Interviewer: The starting design is a 65-residue minibinder against the thiosulfate sulfurtransferase GlpE from Usitatibacter.

Target: MANAPVVREIPATELKAMFDRGETFELIDVRTRAERSIAEIHGSRLLDQGSYDALTQLDHDTPLVFTCHHGERSRQAAQHFAQLGFENVSNVSDGIDGWSLSVDPGVRRY

Starting design: MSKKEKRARRLIRRALRKLERLRKQGKDSFEVSFAKKILKNAYKRPDPESVGSRDKLLFARFILQ

Structure prediction before any mutation:
Amino acid sequence: MANAPVVREIPATELKAMFDRGETFELIDVRTRAERSIAEIHGSRLLDQGSYDALTQLDHDTPLVFTCHHGERSRQAAQHFAQLGFENVSNVSDGIDGWSLSVDPGVRRY
Amino acid sequence: MSKKEKRARRLIRRALRKLERLRKQGKDSFEVSFAKKILKNAYKRPDPESVGSRDKLLFARFILQ
């Protein structure tokens, strides 16, 4: 059995830096719709059945960045996509909470 | 086990039961399967004082809405 690719753990400040550099990637929010209605990171898309189906059809060199509230749920989703063969997978280790605290205080915390 | 832990376990169990009902009703989806996986792990370690456990309890409450 081949080893699973490593999921990179990045802080919200590195996600901001990626945006600032104009890097191209999919930013995937694995929270519930209810949580997303409270606050969201601009440029993120919610993971549901439809977006899951679309994402699994992407070329496996497509950069994927996963986020949730604090990074735990998104780490599991990131690992799942790495197991599917995606080669450039990152997890925002401090989630939207870290984004609010360190990047954009206009994003509501909960 | 403490009262807080017992309450956390009951909340997570309720959320897991709702997710299983959705699956059996033919409403199975990636997000339902993913939520079940997340909460089954939390059910083993429902410490309401940790940030990770609090996140899982909040997640469970959103599911039960």

How does it sit?

Designer: Every structure and outcome here is computed, with nothing measured in an assay. On binder helix 2, Phe30 lies against target Leu47, Tyr52 and His80, Glu31 hydrogen-bonds to the target's Gln49 backbone, and Phe34 and Ile38 cover target Arg73 and Gln76. On helix 3, Asp55 forms a salt bridge with target Arg73, Phe59 meets target Thr32 and Arg73, and Phe62 spans target Thr32, Ala34, Glu35, Ile38 and Tyr110.

Interviewer: What comes of editing binder Gly52 to Arg and Phe62 to Ile?

Designer: Predicted affinity is lower, and the candidate has no reliable placement. Isoleucine probably covers less of the broad patch under the ring, though a bulky arginine near target Glu72 may also matter.

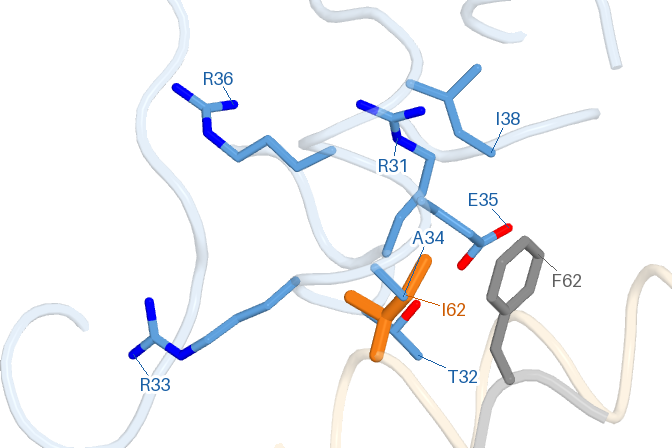
Phe62 to Ile is overlaid on the earlier pose near target Thr32, Ala34 and Glu35, with the old side chain gray, the new orange and target residues blue. These views use one predicted model apiece and draw its polar contacts as dashes; a bond that most other predictions lack is treated as absent in the text.

Interviewer: And Lys36 to Phe with Leu58 to Phe?

Designer: The modelled interaction gets weaker. Lys36 has no lasting contact, while Leu58 rests on target Tyr110. A ring may fit poorly there, but the new pose is uncertain.

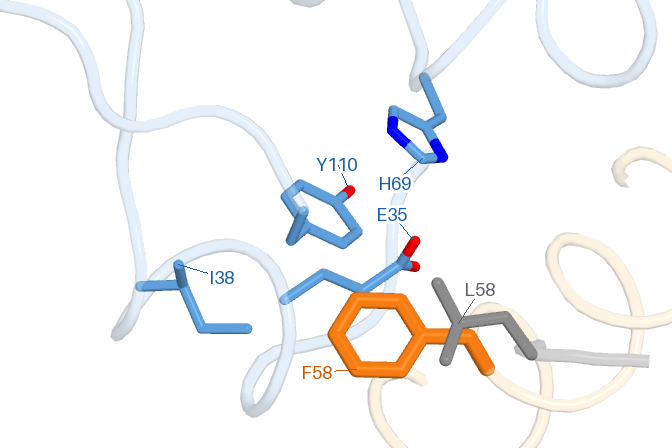
Leu58 to Phe is overlaid on the earlier pose near target His69 and Tyr110.

Interviewer: Ile38 to Tyr and Phe59 to Arg?

Designer: Predicted affinity is far lower, with no dependable pose. Both original residues touch target Arg73, so added bulk and a like charge could each disrupt that packing.

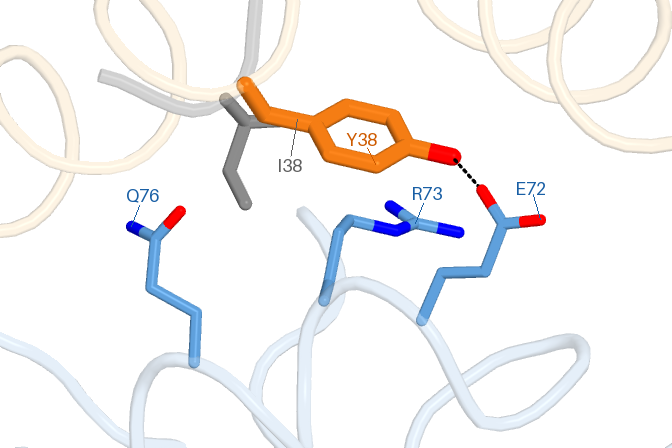
Ile38 to Tyr appears beside target Glu72, Arg73 and Gln76.

Interviewer: Phe30 to Trp and Phe62 to His?

Designer: The modelled interaction gets much weaker, and its geometry is unresolved. Tryptophan may crowd target Leu47 and Tyr52, while histidine brings polarity to the patch around target Ile38.

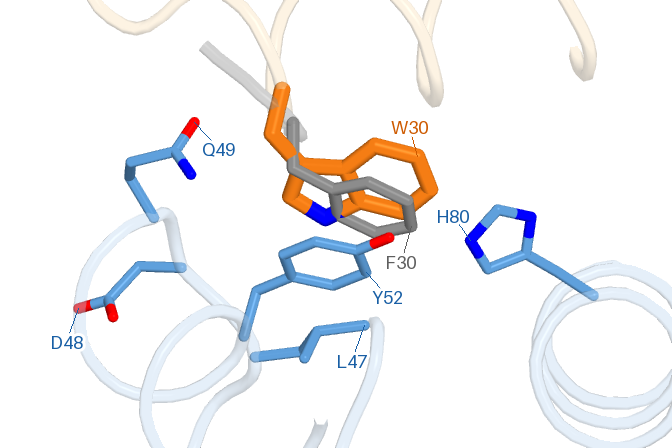
Phe30 to Trp is overlaid on the earlier pose near target Leu47, Tyr52 and His80.

Interviewer: Glu31 to Leu and Lys56 to Val?

Designer: Predicted affinity is higher, making this the current lead. Leu31 gives up the hydrogen bond to target Gln49 but touches Leu47 as well as Asp48. Val56 loses a salt bridge to target Glu72, which thus seems dispensable. Either edit could supply the gain.

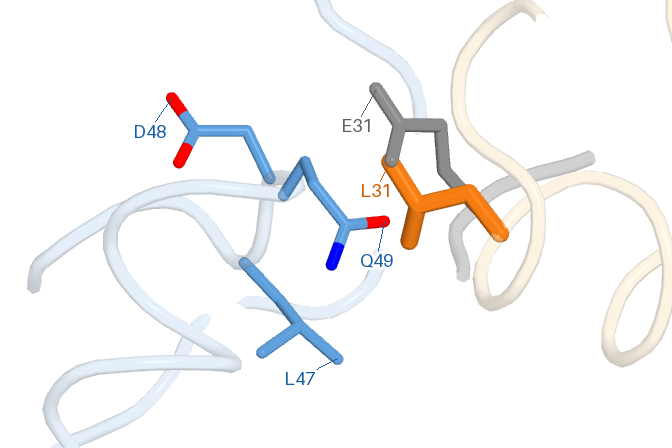
Glu31 to Leu appears beside target Leu47, Asp48 and Gln49.

Interviewer: Phe30 to Tyr and Phe62 to His?

Designer: Against the current lead, predicted affinity is much lower. No clear pose emerges. His62 again accompanies a large loss, suggesting that the patch around target Ala34 and Ile38 prefers a nonpolar ring.

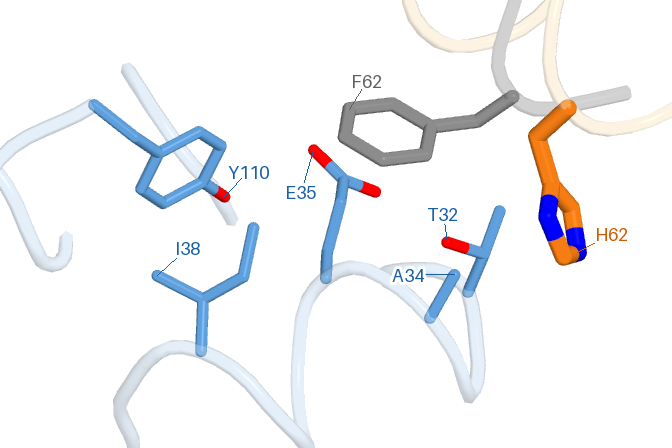
Phe62 to His is shown with target Ala34, Ile38 and Tyr110.

Interviewer: Ser29 to Thr and Leu31 to Glu?

Designer: The modelled interaction gets stronger, and both edits carry forward. In the binder's loop, Thr29 settles against target Gln49, which serine only grazes. Glu31 regains its hydrogen bond to that residue's backbone, and binder Phe30 also packs there. The gain may come from this cluster as a whole.

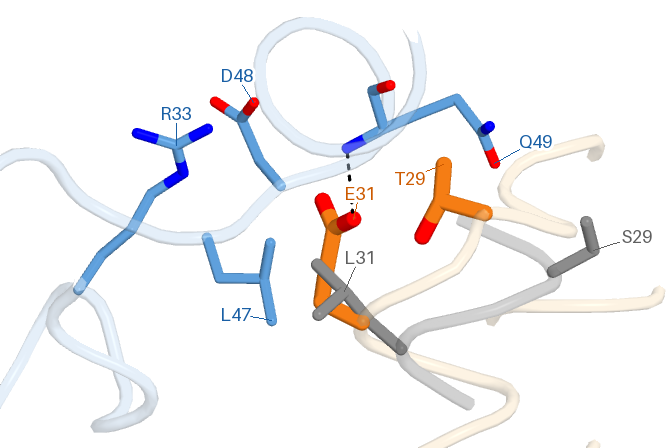
Leu31 to Glu and Ser29 to Thr appear near target Asp48 and Gln49.

Interviewer: Phe30 to Tyr and Gly52 to Lys?

Designer: Predicted affinity is about the same, so the current lead stays. Tyr30 keeps the contacts with target Leu47, Gln49 and Tyr52, and Lys52 finds no steady partner. This tolerance points to His62 as the likelier problem in the earlier Tyr30 candidate.

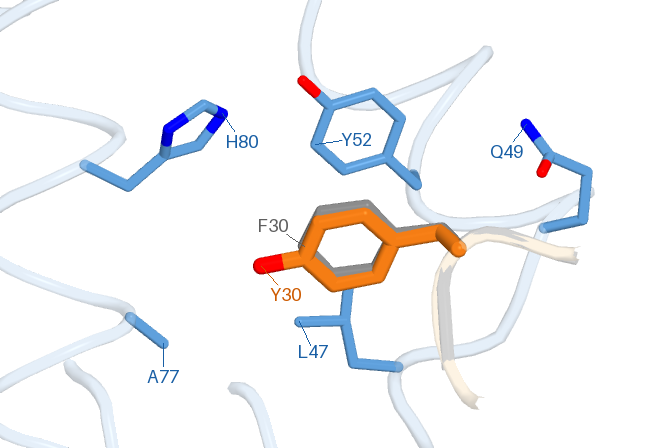
Phe30 to Tyr is shown with target Leu47, Gln49 and Tyr52.

Interviewer: Ser33 to Lys and Phe59 to Asp?

Designer: The modelled interaction weakens. Asp59 gains a salt bridge with target Arg73, but loses the ring's contact with target Thr32 and sits near the negative Glu35, which may outweigh it. Binder position 33 has no lasting contact either way.

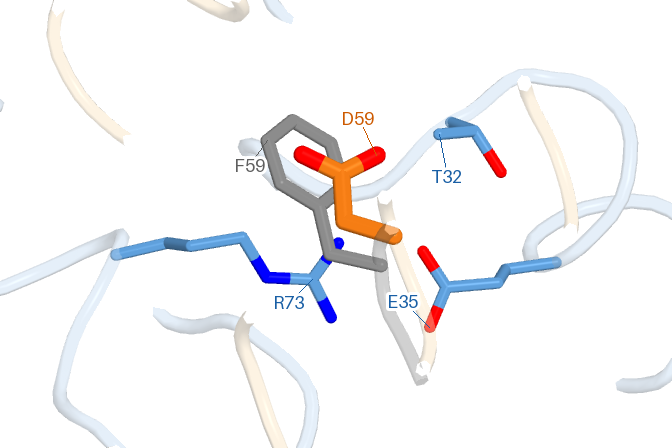
Phe59 to Asp appears among target Thr32, Glu35 and Arg73.

Interviewer: Glu31 to Tyr and Gly52 to Leu?

Designer: Predicted affinity is far lower. Tyr31 hydrogen-bonds to the target backbone at Val30 instead of Gln49, and binder Phe30 stops packing against Gln49. Leu52 has no steady partner, so the disturbed cluster is a plausible cause.

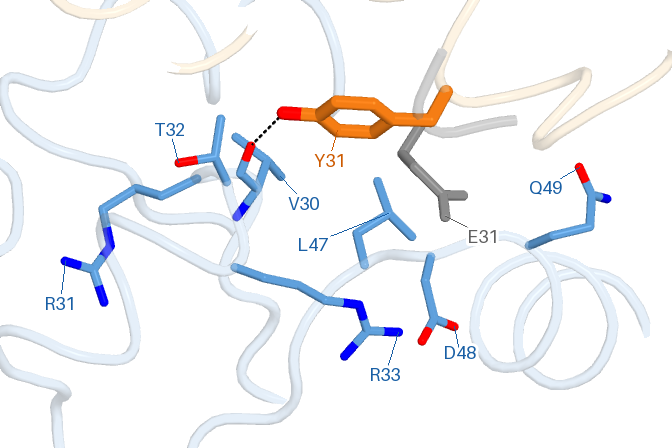
Glu31 to Tyr is shown with target Val30, Asp48 and Gln49.

Interviewer: Phe30 to Val and Val56 to Tyr?

Designer: This gives a weaker modelled interaction. The shorter residue 30 no longer reaches target Leu47, and binder Phe34 shifts off target Val30 and Gln76. Tyr56 adds packing against target Glu72 and Arg73, apparently too little to compensate.

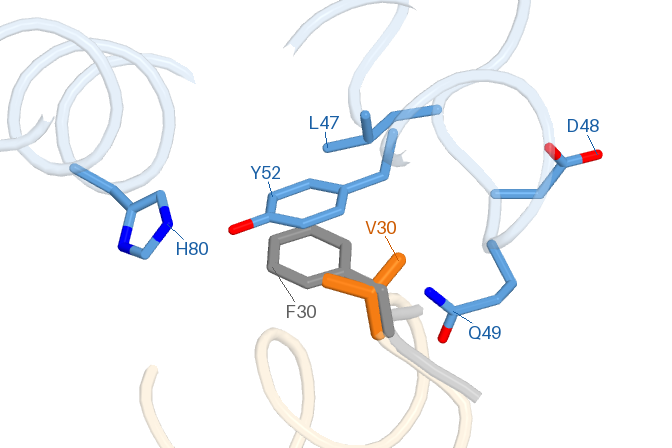
Phe30 to Val appears beside target Leu47, Gln49 and Tyr52.

Interviewer: Phe34 to Tyr and Gly52 to Phe?

Designer: Predicted affinity is lower. Tyr34 trades packing against target Gln76 and Ala77 for a hydrogen bond to the Arg73 backbone, and the hydrogen bonds to target Gln49 disappear. Satisfying the hydroxyl may displace the helix. Phe52 makes no stable contact.

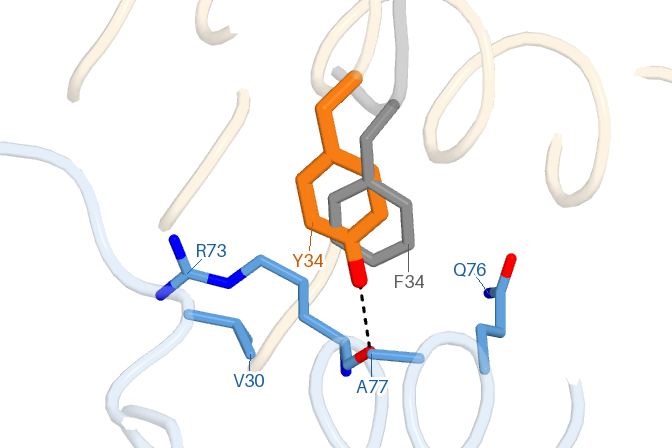
Phe34 to Tyr is shown with target Arg73, Gln76 and Ala77.

Interviewer: Ala35 to Gly and Leu58 to Ile?

Designer: The modelled interaction gets much stronger, and this becomes the current lead. Ile58 rests against target His69, which leucine only brushes, and binder Asp55 gains hydrogen bonds to the target backbone at His70 and Glu72. Isoleucine's branching may seat helix 3 better. Gly35 has no steady contact, but an indirect contribution remains possible.

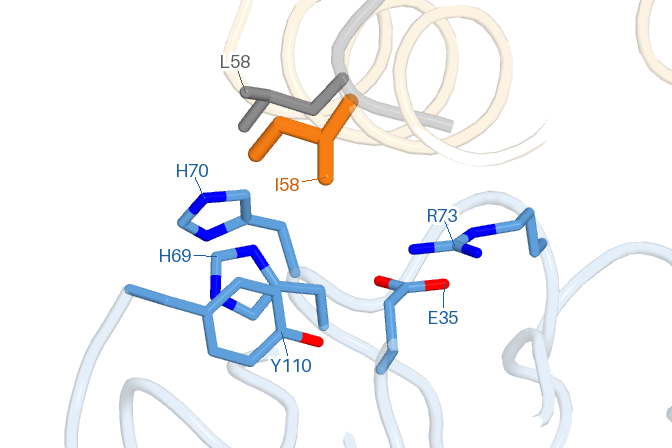
Leu58 to Ile appears near target His69, His70 and Tyr110.

Interviewer: Phe30 to Glu and Ile38 to Val?

Designer: Predicted affinity is much lower, without a trustworthy pose. A charge replaces the ring against target Leu47 and Tyr52, and valine shortens the reach toward target Arg73. Both probably cost packing.

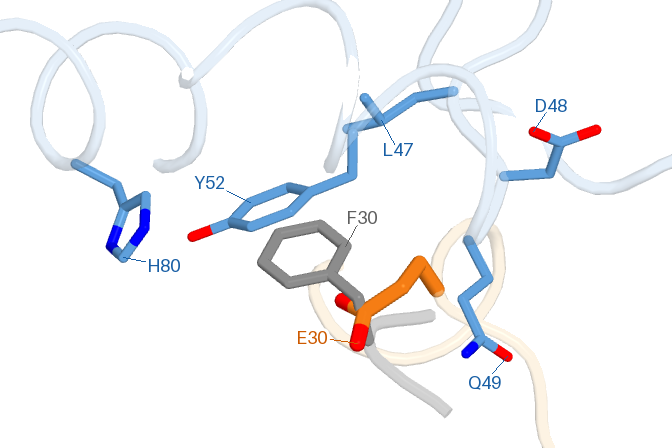
Phe30 to Glu is shown with target Leu47, Gln49 and Tyr52.

Interviewer: Phe30 to Lys and Phe62 to Tyr?

Designer: The modelled interaction is far weaker, and placement is uncertain. Lysine probably substitutes poorly for the ring beside target Tyr52, and the patch around target Ile38 may not accommodate a hydroxyl.

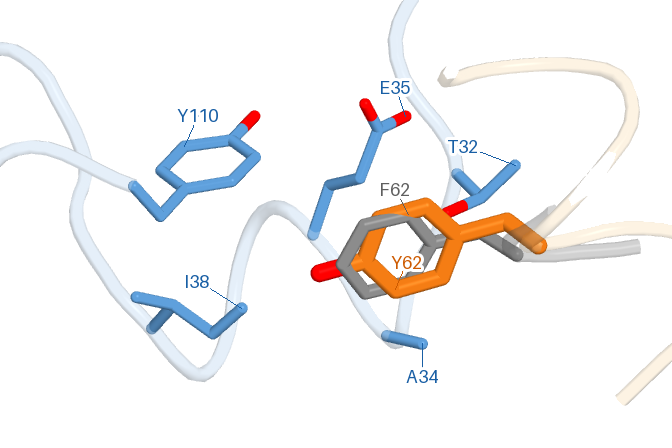
Phe62 to Tyr appears among target Thr32, Ile38 and Tyr110.

Interviewer: Glu31 to Tyr and Phe34 to Met?

Designer: Predicted affinity is sharply lower. Tyr31 loses the hold on target Asp48 and Gln49, while Met34 leaves target Gln76 and Ala77 and merely skims Val30 and Leu47. Helix 2 seems to lose much of its grip.

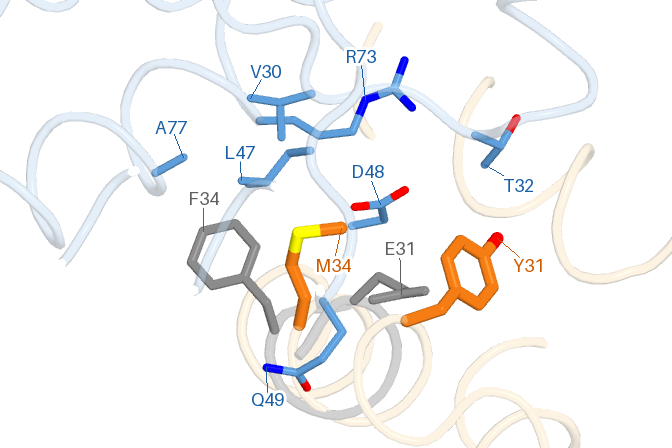
Glu31 to Tyr and Phe34 to Met appear near target Val30, Leu47 and Gln49.

Interviewer: Phe30 to Val and Phe62 to Tyr?

Designer: The modelled interaction weakens greatly. The valine misses target Leu47, Tyr62 misses target Thr32, and binder Thr29 comes off target Gln49. Most other contacts survive, so these changes may only partly explain the drop.

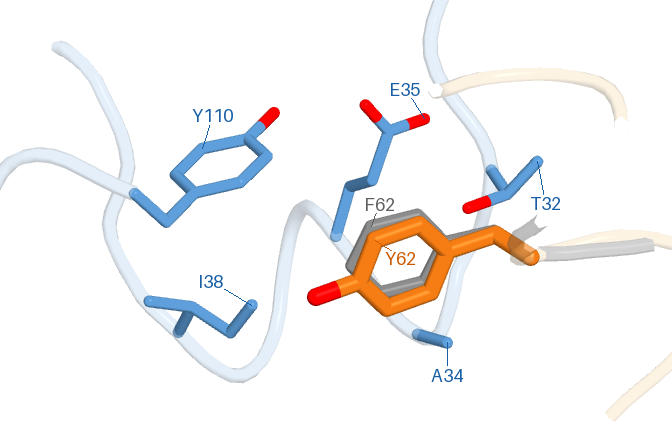
Phe62 to Tyr is shown with target Thr32, Ala34 and Glu35.

Interviewer: Phe34 to Met and Phe59 to Trp?

Designer: Predicted affinity is far lower, with no settled pose. Flexible methionine replaces a flat ring over target Gln76 and Ala77, and tryptophan may be too large beside target Thr32 and Arg73.

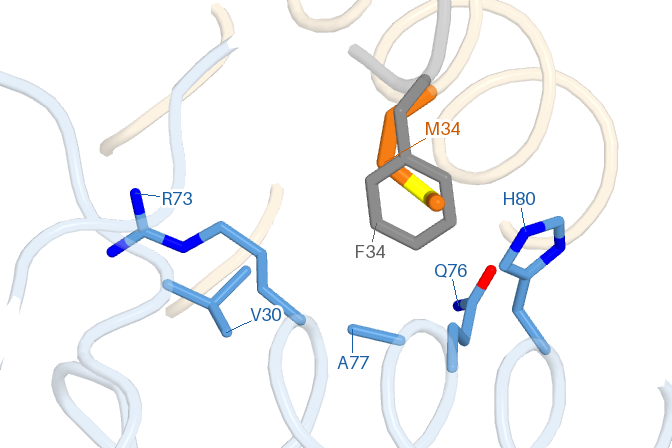
Phe34 to Met appears beside target Arg73, Gln76 and Ala77.

Interviewer: Phe30 to Val and Phe34 to Gln?

Designer: The modelled interaction gets much weaker, and the binder cannot be placed reliably. Losing the rings against target Tyr52 and Ala77 probably strips helix 2 of its main nonpolar contact surface.

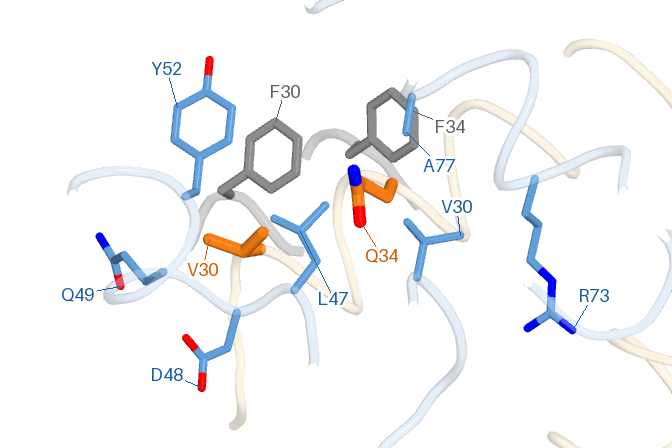
Phe30 to Val and Phe34 to Gln appear near target Leu47, Tyr52 and Ala77.

Interviewer: Which design comes out best overall?

Designer: The one carrying Ser29 to Thr, Ala35 to Gly, Lys56 to Val and Leu58 to Ile. Its predicted affinity is far higher than the starting design's, and its interface is confidently modelled.

Final design: MSKKEKRARRLIRRALRKLERLRKQGKDTFEVSFGKKILKNAYKRPDPESVGSRDVLIFARFILQ

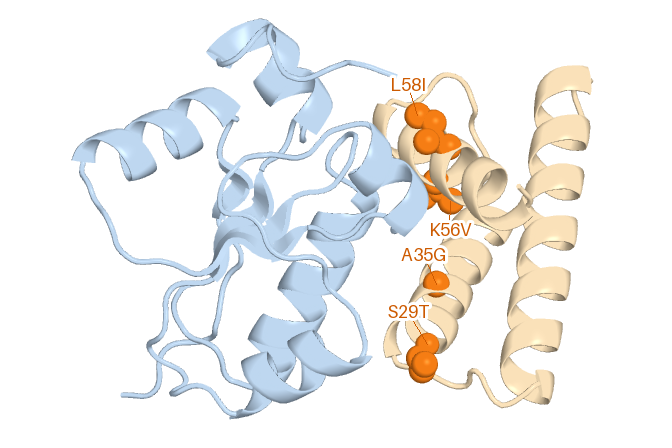
The final complex shows the target in pale blue and the binder in pale orange, with side chains that differ from the start as orange spheres.

Interviewer: So what does this target want from a binder?

Designer: The predictions favor phenylalanines at binder positions 30, 34, 59 and 62, with tyrosine tolerated at 30. Around them, they favor Thr29 and Glu31 holding target Gln49, binder Ile38 against target Arg73, and Ile58 against target His69. Binder Asp55 supplies a polar anchor, pairing with target Arg73 and the nearby backbone. Position 56 needs no charge, and no candidate that enlarges Gly52 improves.

Because the edits come in pairs, individual preferences are inferences. Still, the predictions argue against small or charged residues at 30, charge or extra bulk at 59, tyrosine at 31, and replacing the plain rings at 34 and 62. Where a candidate trades ring packing for a new salt bridge or hydrogen bond, predicted affinity is lower.